Student: Which surface does this minibinder cover on its target, a serine hydrolase domain-containing protein from Theileria?

Target sequence: MKLNVLFLHGLVQTPEMLSESFSNLNKSLSKILNITYLKSPYELKNFPAFCKITSEKTDEEIKELEKIVRENYYRRKGKKNTYGGTWFFTDSDGNYSPQLKNVKIIGLEESLDFVLNECKRTNCDGLLGFSQGSLISAILAKKTLNDPTLGWKAKFCILFSSPMPYATSLNTLLTSGDKIKTPSLHILGKSDVMVPNHRSLLLTECFVDPIIHYHEGGHDIPHSDDVSVYENFLSKFL

Starting binder: MTEEEVIEKMVDIVMDYFDENPDISEEDFVEKALKLVEEYSGGRRLNPGQARIIRRLIRVVYRLEKEDMQ

Predicted structure:
């Protein structure tokens, strides 16, 4: 008997990238998990990070970038990518700026409805999420606990590198009212510079009795980890 | 977002474009792939120095693809 789960990718990711990142852990966990890697409904077409490559590089610095290109070429050889996804935007022009407090969140309700409908269609037991996807998972868990008329709720969440949002509306949504009673396992990378541990720990405070597990890596799904942490948590729901 | 993560995404975009256009010349590829990178940036133009760097990186991908086809 397996648990049905939806796994929500992070910003600028695809389901294929997520499944590859989780593939080593899934060698052990596939005996207890039936995973649907869900593609977010929106694509992030505005990727301003290219503007971060400065024009003031020496020839030697550019040669170092060329080495990184070669490494990525061989790592990616044979894979096909499309636009990376997002679950919502922070403006009407299709941008995502996670550090801004006073922003209008666009597309969130549509993404939540989409994930909810997929949970019902797949007879989903729990939610897995990475980064932005873990934030969506936390929001949906709270929303479905607060409104039983939605007709589904998660039995558990496993949240990788989940950010406490800076946007006031999202922060208030997560912090107001009762804590989220959904059982939760929170996976944090000790070296995560994209979502520092203090932000993930703030999110854990939104849950009742959160289980917190650290790995030695950064902002990533750990390629190798203590599988028993996941197995022990999931066994409660079999 | 680090420079390495930006380069990873650039490589993805450029390799996908090559797969759809494997007979393209180097110079046409570099210019058209640069436009794709700019479109991903929300249509923001790269300044001439940035464009020079990105073109060099795109050429690396093109030449690797052509070597692989041999």
């Amino acid at each position: 008997m397996k648990l049905n789960v939806l796994f929500l990718h992070g910003l600028v990711q695809t389901p294929e990238m997520l499944s590859e990142s989780f593939s080593n852990l899934n060698k052990s966990l596939s005996k207890i998990l039936n995973i649907t890697y869900l593609k977010s409904p929106y694509e992030l077409k505005n990727f301003p990070a290219f503007c971060k490559i400065t024009s003031e590089k020496t020839d030697e610095e550019i040669k170092e970038l060329e080495k990184i290109v070669r490494e990525n070429y061989y790592r990616r050889k044979g894979k096909k990518n499309t636009y990376g996804g997002t679950w919502f935007f922070t403006d009407s022009d299709g941008n995502y700026s996670p550090q801004l407090k006073n922003v209008k969140i666009i597309g969130l309700e549509e993404s939540l409805d989409f994930v909810l409908n997929e949970c019902k269609r797949t007879n989903c037991d729990g939610l897995l999420g990475f980064s932005q996807g873990s934030l969506i998972s936390a929001i949906l868990a709270k929303k479905t606990l607060n409104d039983p008329t939605l007709g589904w709720k998660a039995k558990f969440c496993i949240l990788f590198s989940s950010p406490m949002p800076y946007a006031t509306s999202l922060n208030t949504l997560l912090t107001s009212g009762d804590k989220i009673k959904t059982p939760s396992l929170h996976i944090l990378g000790k070296s995560d510079v994209m979502v520092p541990n203090h932000r993930s720990l703030l999110l854990t405070e939104c849950f009742v009795d959160p289980i917190i597990h650290y790995h030695e890596g950064g902002h990533d799904i750990p390629h190798s980890d203590d599988v028993s942490v996941y197995e022990n948590f999931l066994s409660k729901f079999l | 977002m680090t420079e390495e993560e930006v380069i990873e995404k650039m490589v993805d975009i450029v390799m996908d474009y090559f797969d759809e256009n494997p007979d393209i010349s180097e110079e046409d590829f570099v210019e058209k792939a640069l436009k794709l990178v700019e479109e991903y940036s929300g249509g923001r133009r790269l300044n001439p120095g940035q464009a020079r760097i990105i073109r060099r990186l795109i050429r690396v991908v093109y030449r690797l693809e052509k070597e692989d086809m041999q």

Tutor: The site is a patch of helices and neighbouring loops. All structures and binding changes here are computed, with none measured in a lab. Edits name binder residues, and their contact partners are the target's. Each round is compared with the incumbent, the best design so far.

Student: The start has no reliable pose, so its contacts are unknown. What does Glu3Arg/Glu8Thr/Leu57Ala, in helices 1 and 3, do to the strength of the complex?

Tutor: Weakens it, the prediction says. The pose stays uncertain, so contacts can't explain why.

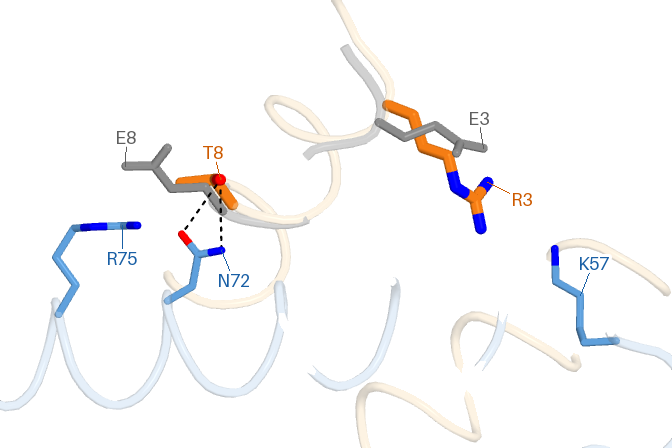
Glu3Arg/Glu8Thr near target Lys57, Asn72 and Arg75, with the old binder overlaid on the new pose; old side chains are gray, new ones orange and target residues blue. Only one of the repeated predictions is pictured each time, with dashes for its possible hydrogen bonds; some don't hold up in repeat predictions, and the text doesn't count them.

Student: What's the verdict on Met10Arg/Leu64Arg/Glu65Arg, in the same helices, also without known contacts?

Tutor: Unfavourable, with weaker predicted binding and still no dependable pose. The start remains the incumbent.

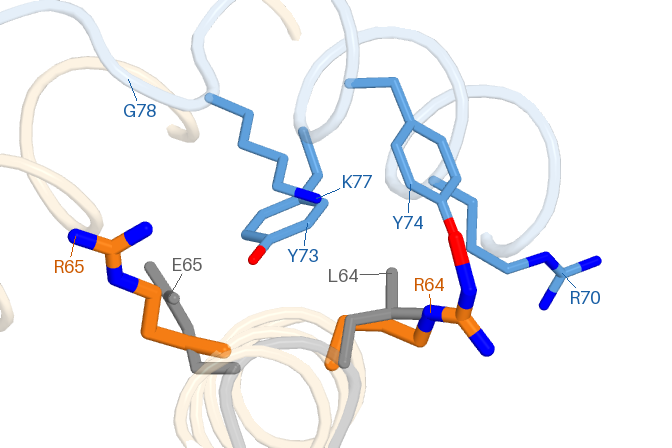
Leu64Arg/Glu65Arg near target Arg70, Tyr73, Tyr74 and Lys77.

Student: What would you expect from Asp12Pro, at another unplaced residue in helix 1?

Tutor: Expect stronger binding, and a new incumbent. A credible pose appears, with proline against target Arg76 and Asn81. Its rigid ring may shape the helix to fit there.

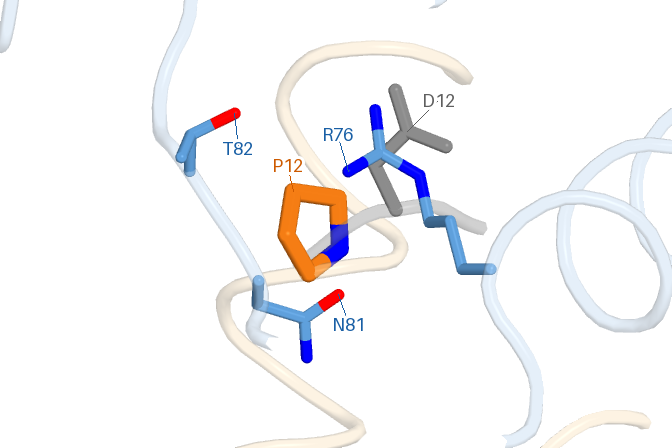
Asp12Pro with target Arg76, Asn81 and Thr82.

Student: Say Pro12Ser replaces that ring beside Arg76 and Asn81. Gain, loss or no real change?

Tutor: A predicted loss, and the pose becomes uncertain again. Serine presumably lacks the ring's restraint and packing, so proline stays.

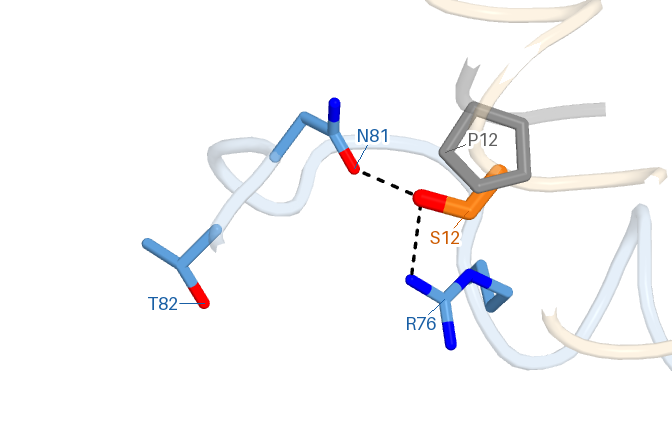
Pro12Ser with target Arg76, Asn81 and Thr82.

Student: Lys9, in helix 1, hydrogen-bonds to target Leu44's backbone and touches Lys45 and Phe47. Should Lys9Met be avoided?

Tutor: No, it boosts predicted binding and is kept. Methionine nestles against target Val12, Leu44 and Phe47, a greasy cluster that probably prefers an uncharged chain.

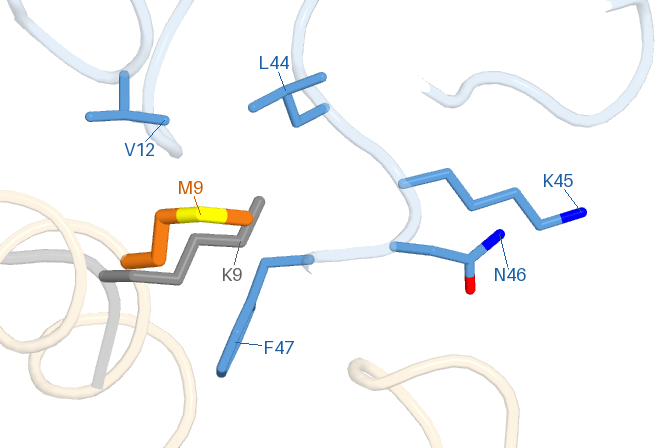
Lys9Met with target Val12, Leu44, Lys45 and Phe47.

Student: Ile7, in helix 1, meets target Leu65, Ile68, Val69 and Asn72. Is Ile7Val likely to make the binder stickier?

Tutor: No, predicted binding is about the same, and Ile7 stays. Valine reaches only Leu65, but new hydrogen bonds from binder Glu3 to target Thr54 may compensate.

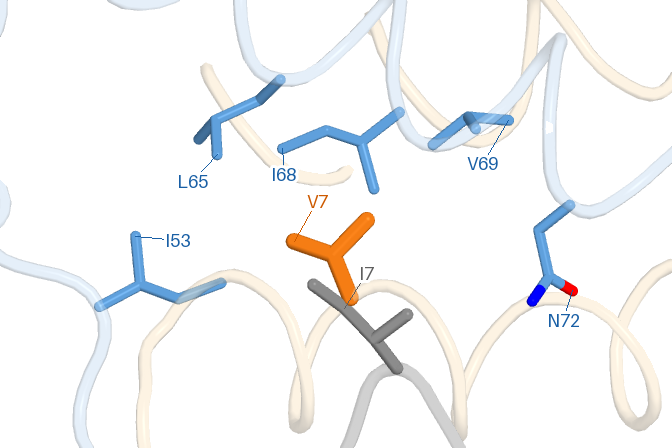
Ile7Val with target Leu65, Ile68, Val69 and Asn72.

Student: Met9 lies in its greasy cluster, Met15 on target Tyr73 and Arg76, and helix 3's Leu64 on Arg70, Tyr73 and Tyr74. What does Met9Val/Met15Thr/Leu64Val do to the complex?

Tutor: Nothing notable in the prediction, so the incumbent holds. Val9 shifts to target Phe50, Thr15 keeps Tyr73 and hydrogen-bonds to Asn81, and Val64 retains all its partners. Gains and losses may cancel.

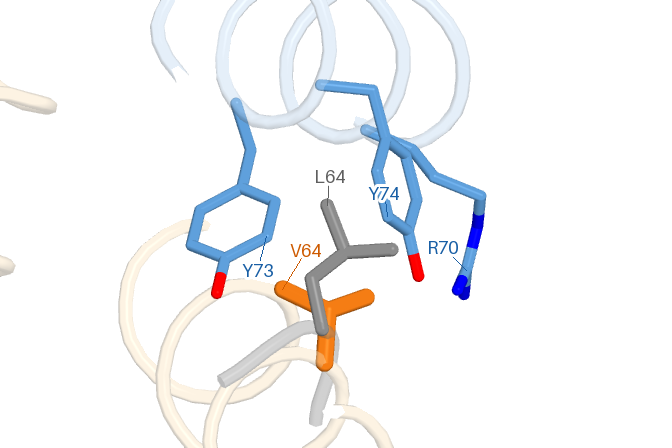
Leu64Val with target Arg70, Tyr73 and Tyr74.

Student: Glu5 touches target Val12, Ile13 touches Tyr83, and helix 2's Tyr40 forms a backbone-to-backbone hydrogen bond with Phe47. The verdict on Glu5Tyr/Ile13Val/Tyr40Lys?

Tutor: Very favourable: predicted binding improves greatly, and all three carry forward. Tyr5 spans target Val12, Phe50 and Met194, Val13 keeps Tyr83, and Lys40 adds packing to its bond with Phe47. An aromatic ring plausibly suits that nonpolar patch, but no edit can take sole credit.

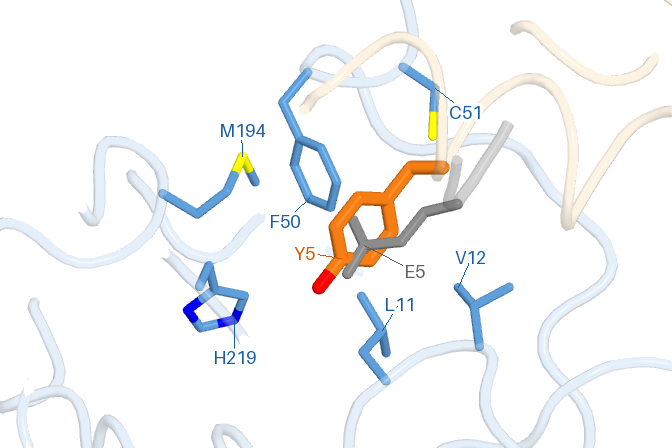
Glu5Tyr with target Val12, Phe50 and Met194.

Student: Lys40 both bonds to and rests on target Phe47. What would you expect from Lys40Thr?

Tutor: Expect weaker binding, so lysine stays. Threonine keeps both interactions, which leaves the drop unexplained by those contacts.

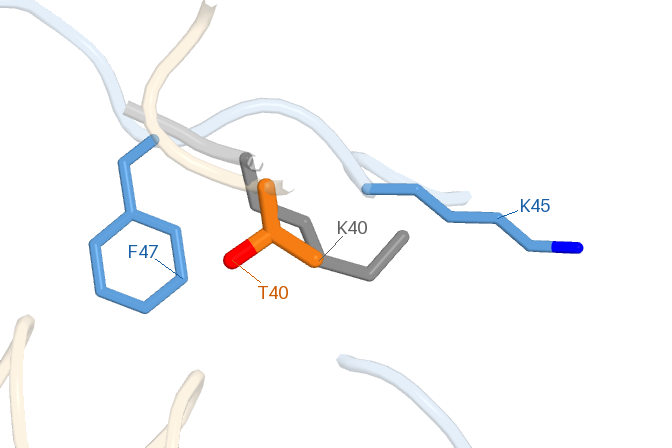
Lys40Thr with target Lys45 and Phe47.

Student: Asp16, in helix 1, hydrogen-bonds to target Asn81 and Tyr83. Glu65, in helix 3, bonds to Tyr73 and pairs with Lys77. Gain, loss or no change with Asp16Ile/Glu65Trp?

Tutor: A large predicted loss, so neither is kept. Ile16 leans on target Asn81, Thr82 and Tyr83, and Trp65 on Tyr73. Packing apparently can't replace the hydrogen bonds and salt bridge, though the edits aren't separated.

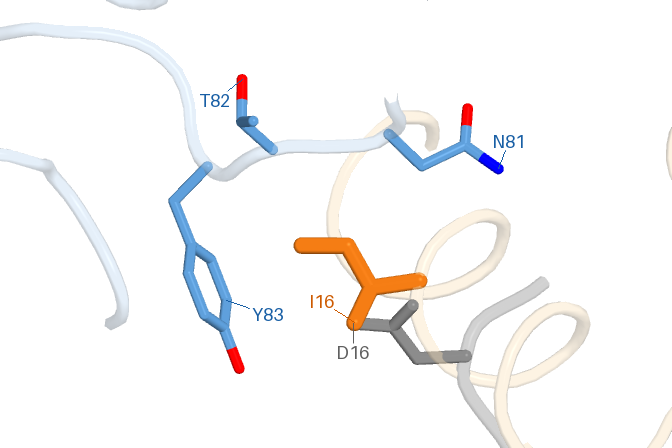
Asp16Ile with target Asn81, Thr82 and Tyr83.

Student: Glu8 forms salt bridges with target Arg75 and Arg76, hydrogen-bonds to Asn72, and touches Val12 and Met17. Should Glu8Val be avoided?

Tutor: Yes, predicted binding drops, and Glu8 stays. Valine only grazes Asn72 and Arg76, probably leaving the arginines short of a negative partner.

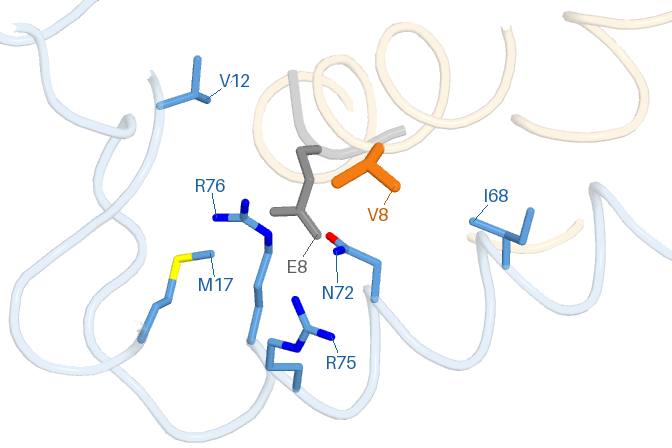
Glu8Val with target Asn72, Arg75 and Arg76.

Student: Val6, in helix 1, sits against target Cys51, Lys52 and Ile53, while Asp16 bonds to Asn81 and Tyr83. Is Val6Thr/Asp16Asn likely to be stickier?

Tutor: No, it's predicted to be far less sticky, and is dropped. Thr6 retains only Ile53, and Asn16 just brushes Asn81. Both swaps roughly preserve shape, suggesting that valine's greasiness, aspartate's charge or both matter.

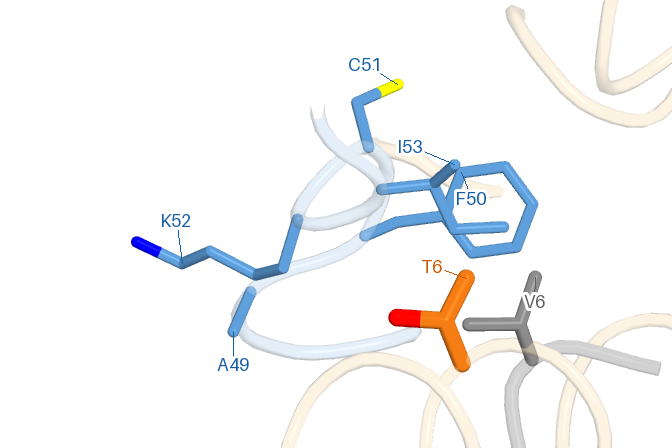
Val6Thr with target Cys51, Lys52 and Ile53.

Student: Glu3 pairs with target Lys57 and touches Leu65. Ile7 meets Leu65, Ile68, Val69 and Asn72, and Pro12 meets Arg76, Tyr83 and Asn81. What does Glu3Asp/Ile7Val/Pro12Asp do?

Tutor: It sharply weakens the modelled complex and is discarded. Asp3 keeps its salt bridge but loses Leu65, Val7 loses Asn72, and Asp12 pairs with Arg76 but leaves the other two. Since Ile7Val was neutral earlier and Pro12Ser hurt, losing proline is my main suspect.

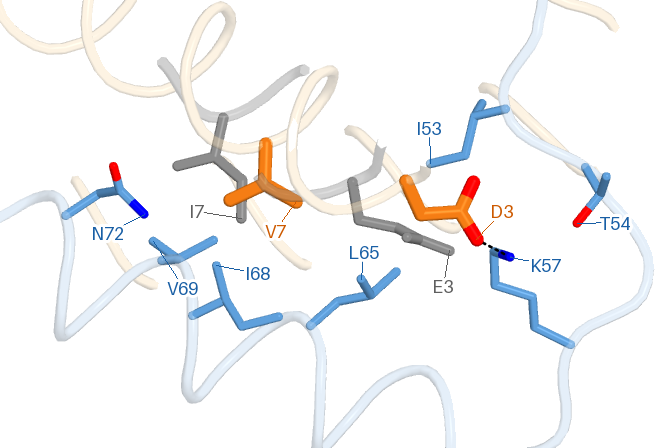
Glu3Asp/Ile7Val with target Lys57, Leu65, Ile68 and Val69.

Student: With Ile7 still on that mostly nonpolar stretch of target helix, what's the verdict on Ile7Gln?

Tutor: Unfavourable, with weaker predicted binding, so Ile7 remains. Glutamine gains hydrogen bonds to target Arg75 and Arg76 but leaves Leu65 and Val69. The position seems to prefer hydrocarbon, which valine also supplies.

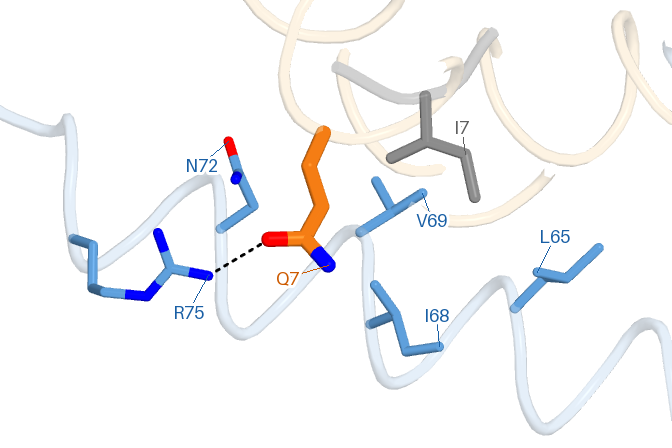
Ile7Gln with target Leu65, Val69, Asn72 and Arg75.

Student: Arg45, in a binder loop, has no lasting target contact. What would you expect from Arg45Leu?

Tutor: Expect stronger binding, and it joins the incumbent. Leucine settles on target Phe47 and Lys52, while binder Val37, Ser41 and Arg44 also engage Phe47. It probably helps enclose that aromatic ring.

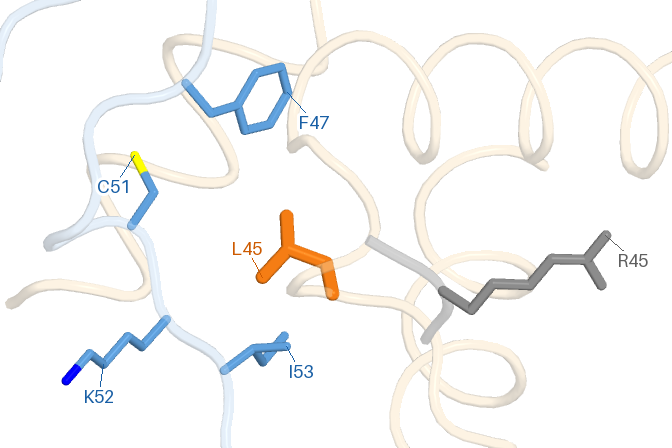
Arg45Leu near target Phe47 and Lys52, with the old binder overlaid on the new pose.

Student: In helix 1, Val11 touches target Asn72 and Val13 touches Tyr83. Gain, loss or no change with Val11Ala/Val13Pro?

Tutor: A predicted gain, and both are kept. Ala11 meets target Arg76, Pro13 keeps Tyr83, and binder Pro12 adds Thr82. Less bulk and a stiffer backbone may seat this segment better, though their shares are unknown.

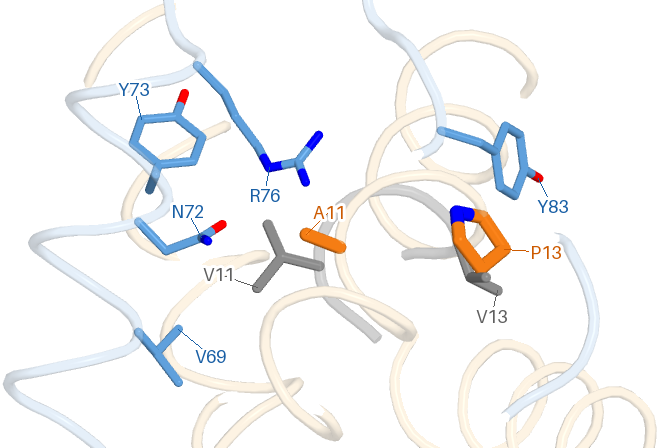
Val11Ala/Val13Pro with target Asn72, Arg76 and Tyr83.

Student: Met9 now touches target Val12 and the loop from Leu44 to Pro48. Leu57, in helix 3, lies on Leu65, Glu66 and Val69. Should Met9Glu/Leu57Trp be avoided?

Tutor: Yes, predicted binding drops steeply, and the incumbent stands. Glu9 keeps only Val12 and Phe47, and Trp57 loses Glu66. A charge in the greasy cluster is a likely cost, consistent with methionine beating lysine, but tryptophan's bulk could contribute.

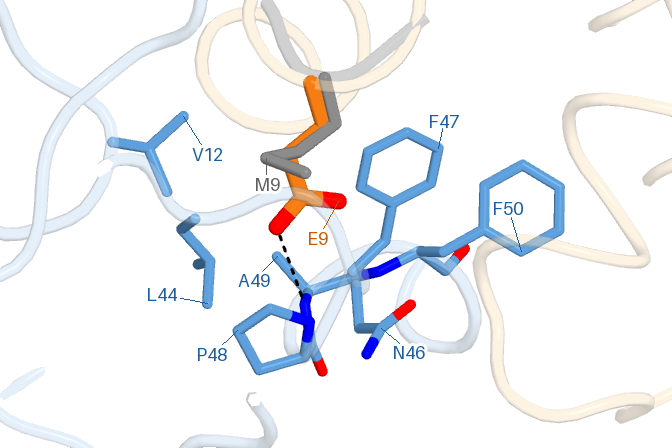
Met9Glu with target Val12, Leu44, Phe47 and Pro48.

Student: Ala11 rests against target Arg76. Is Ala11Lys likely to make the binder stickier?

Tutor: No, it's predicted to be less sticky, so alanine stays. Lysine hydrogen-bonds to target Asn72's backbone but brings positive charge near Arg76, and binder Glu8 loses its bridge to Arg75. Repulsion probably outweighs the new bond.

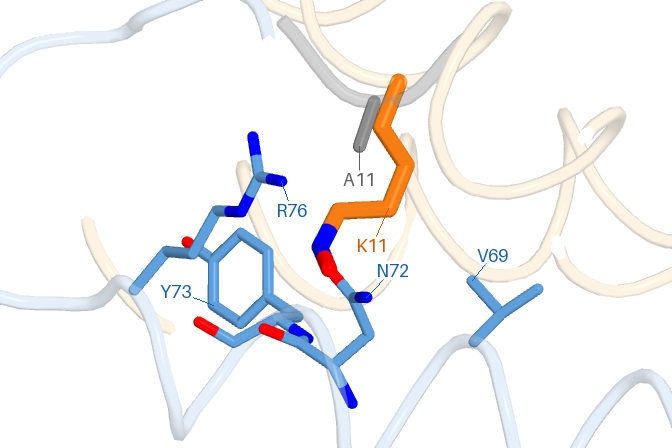
Ala11Lys with target Asn72, Tyr73 and Arg76.

Student: Which design comes out best overall?

Tutor: The one carrying Glu5Tyr/Lys9Met/Val11Ala/Asp12Pro/Ile13Pro/Tyr40Lys/Arg45Leu. It has a confident modelled interface and is predicted to bind far better than the start.

Final binder: MTEEYVIEMMAPPVMDYFDENPDISEEDFVEKALKLVEEKSGGRLLNPGQARIIRRLIRVVYRLEKEDMQ

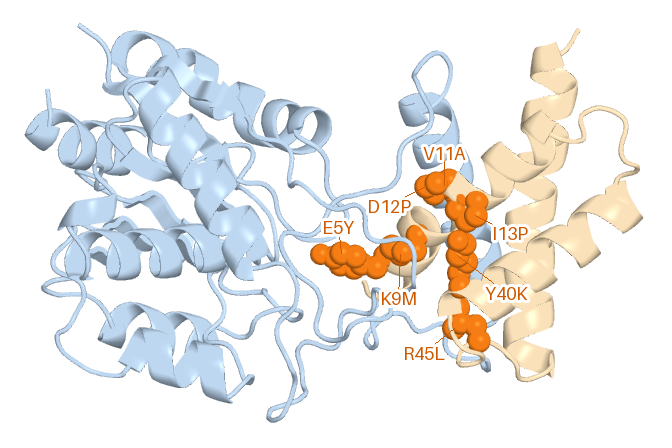
The final complex, with the target pale blue, the binder pale orange and side chains that differ from the start as orange spheres.

Student: So what does this target want from a binder?

Tutor: The predictions favour nonpolar packing flanked by acidic side chains. Methionine at binder position 9 and leucine at 45 cover target Phe47. Position 7 suits isoleucine or valine against the target helix, proline at 12 appears to secure the pose, and Glu8 pairs with target Arg75 and Arg76. Lysine beats threonine at 40 for unclear reasons.

Evidence from combined edits is less certain, but supports Tyr5 on target Phe50 and Met194, Val6 on Cys51 and Ile53, a small residue at 11 and proline at 13. It also supports Asp16 facing target Asn81 and Glu65 facing Lys77.

The predictions argue against charge at binder position 9, a polar chain at 7, lysine at 11, replacing Pro12, and trading those acidic contacts for nonpolar ones.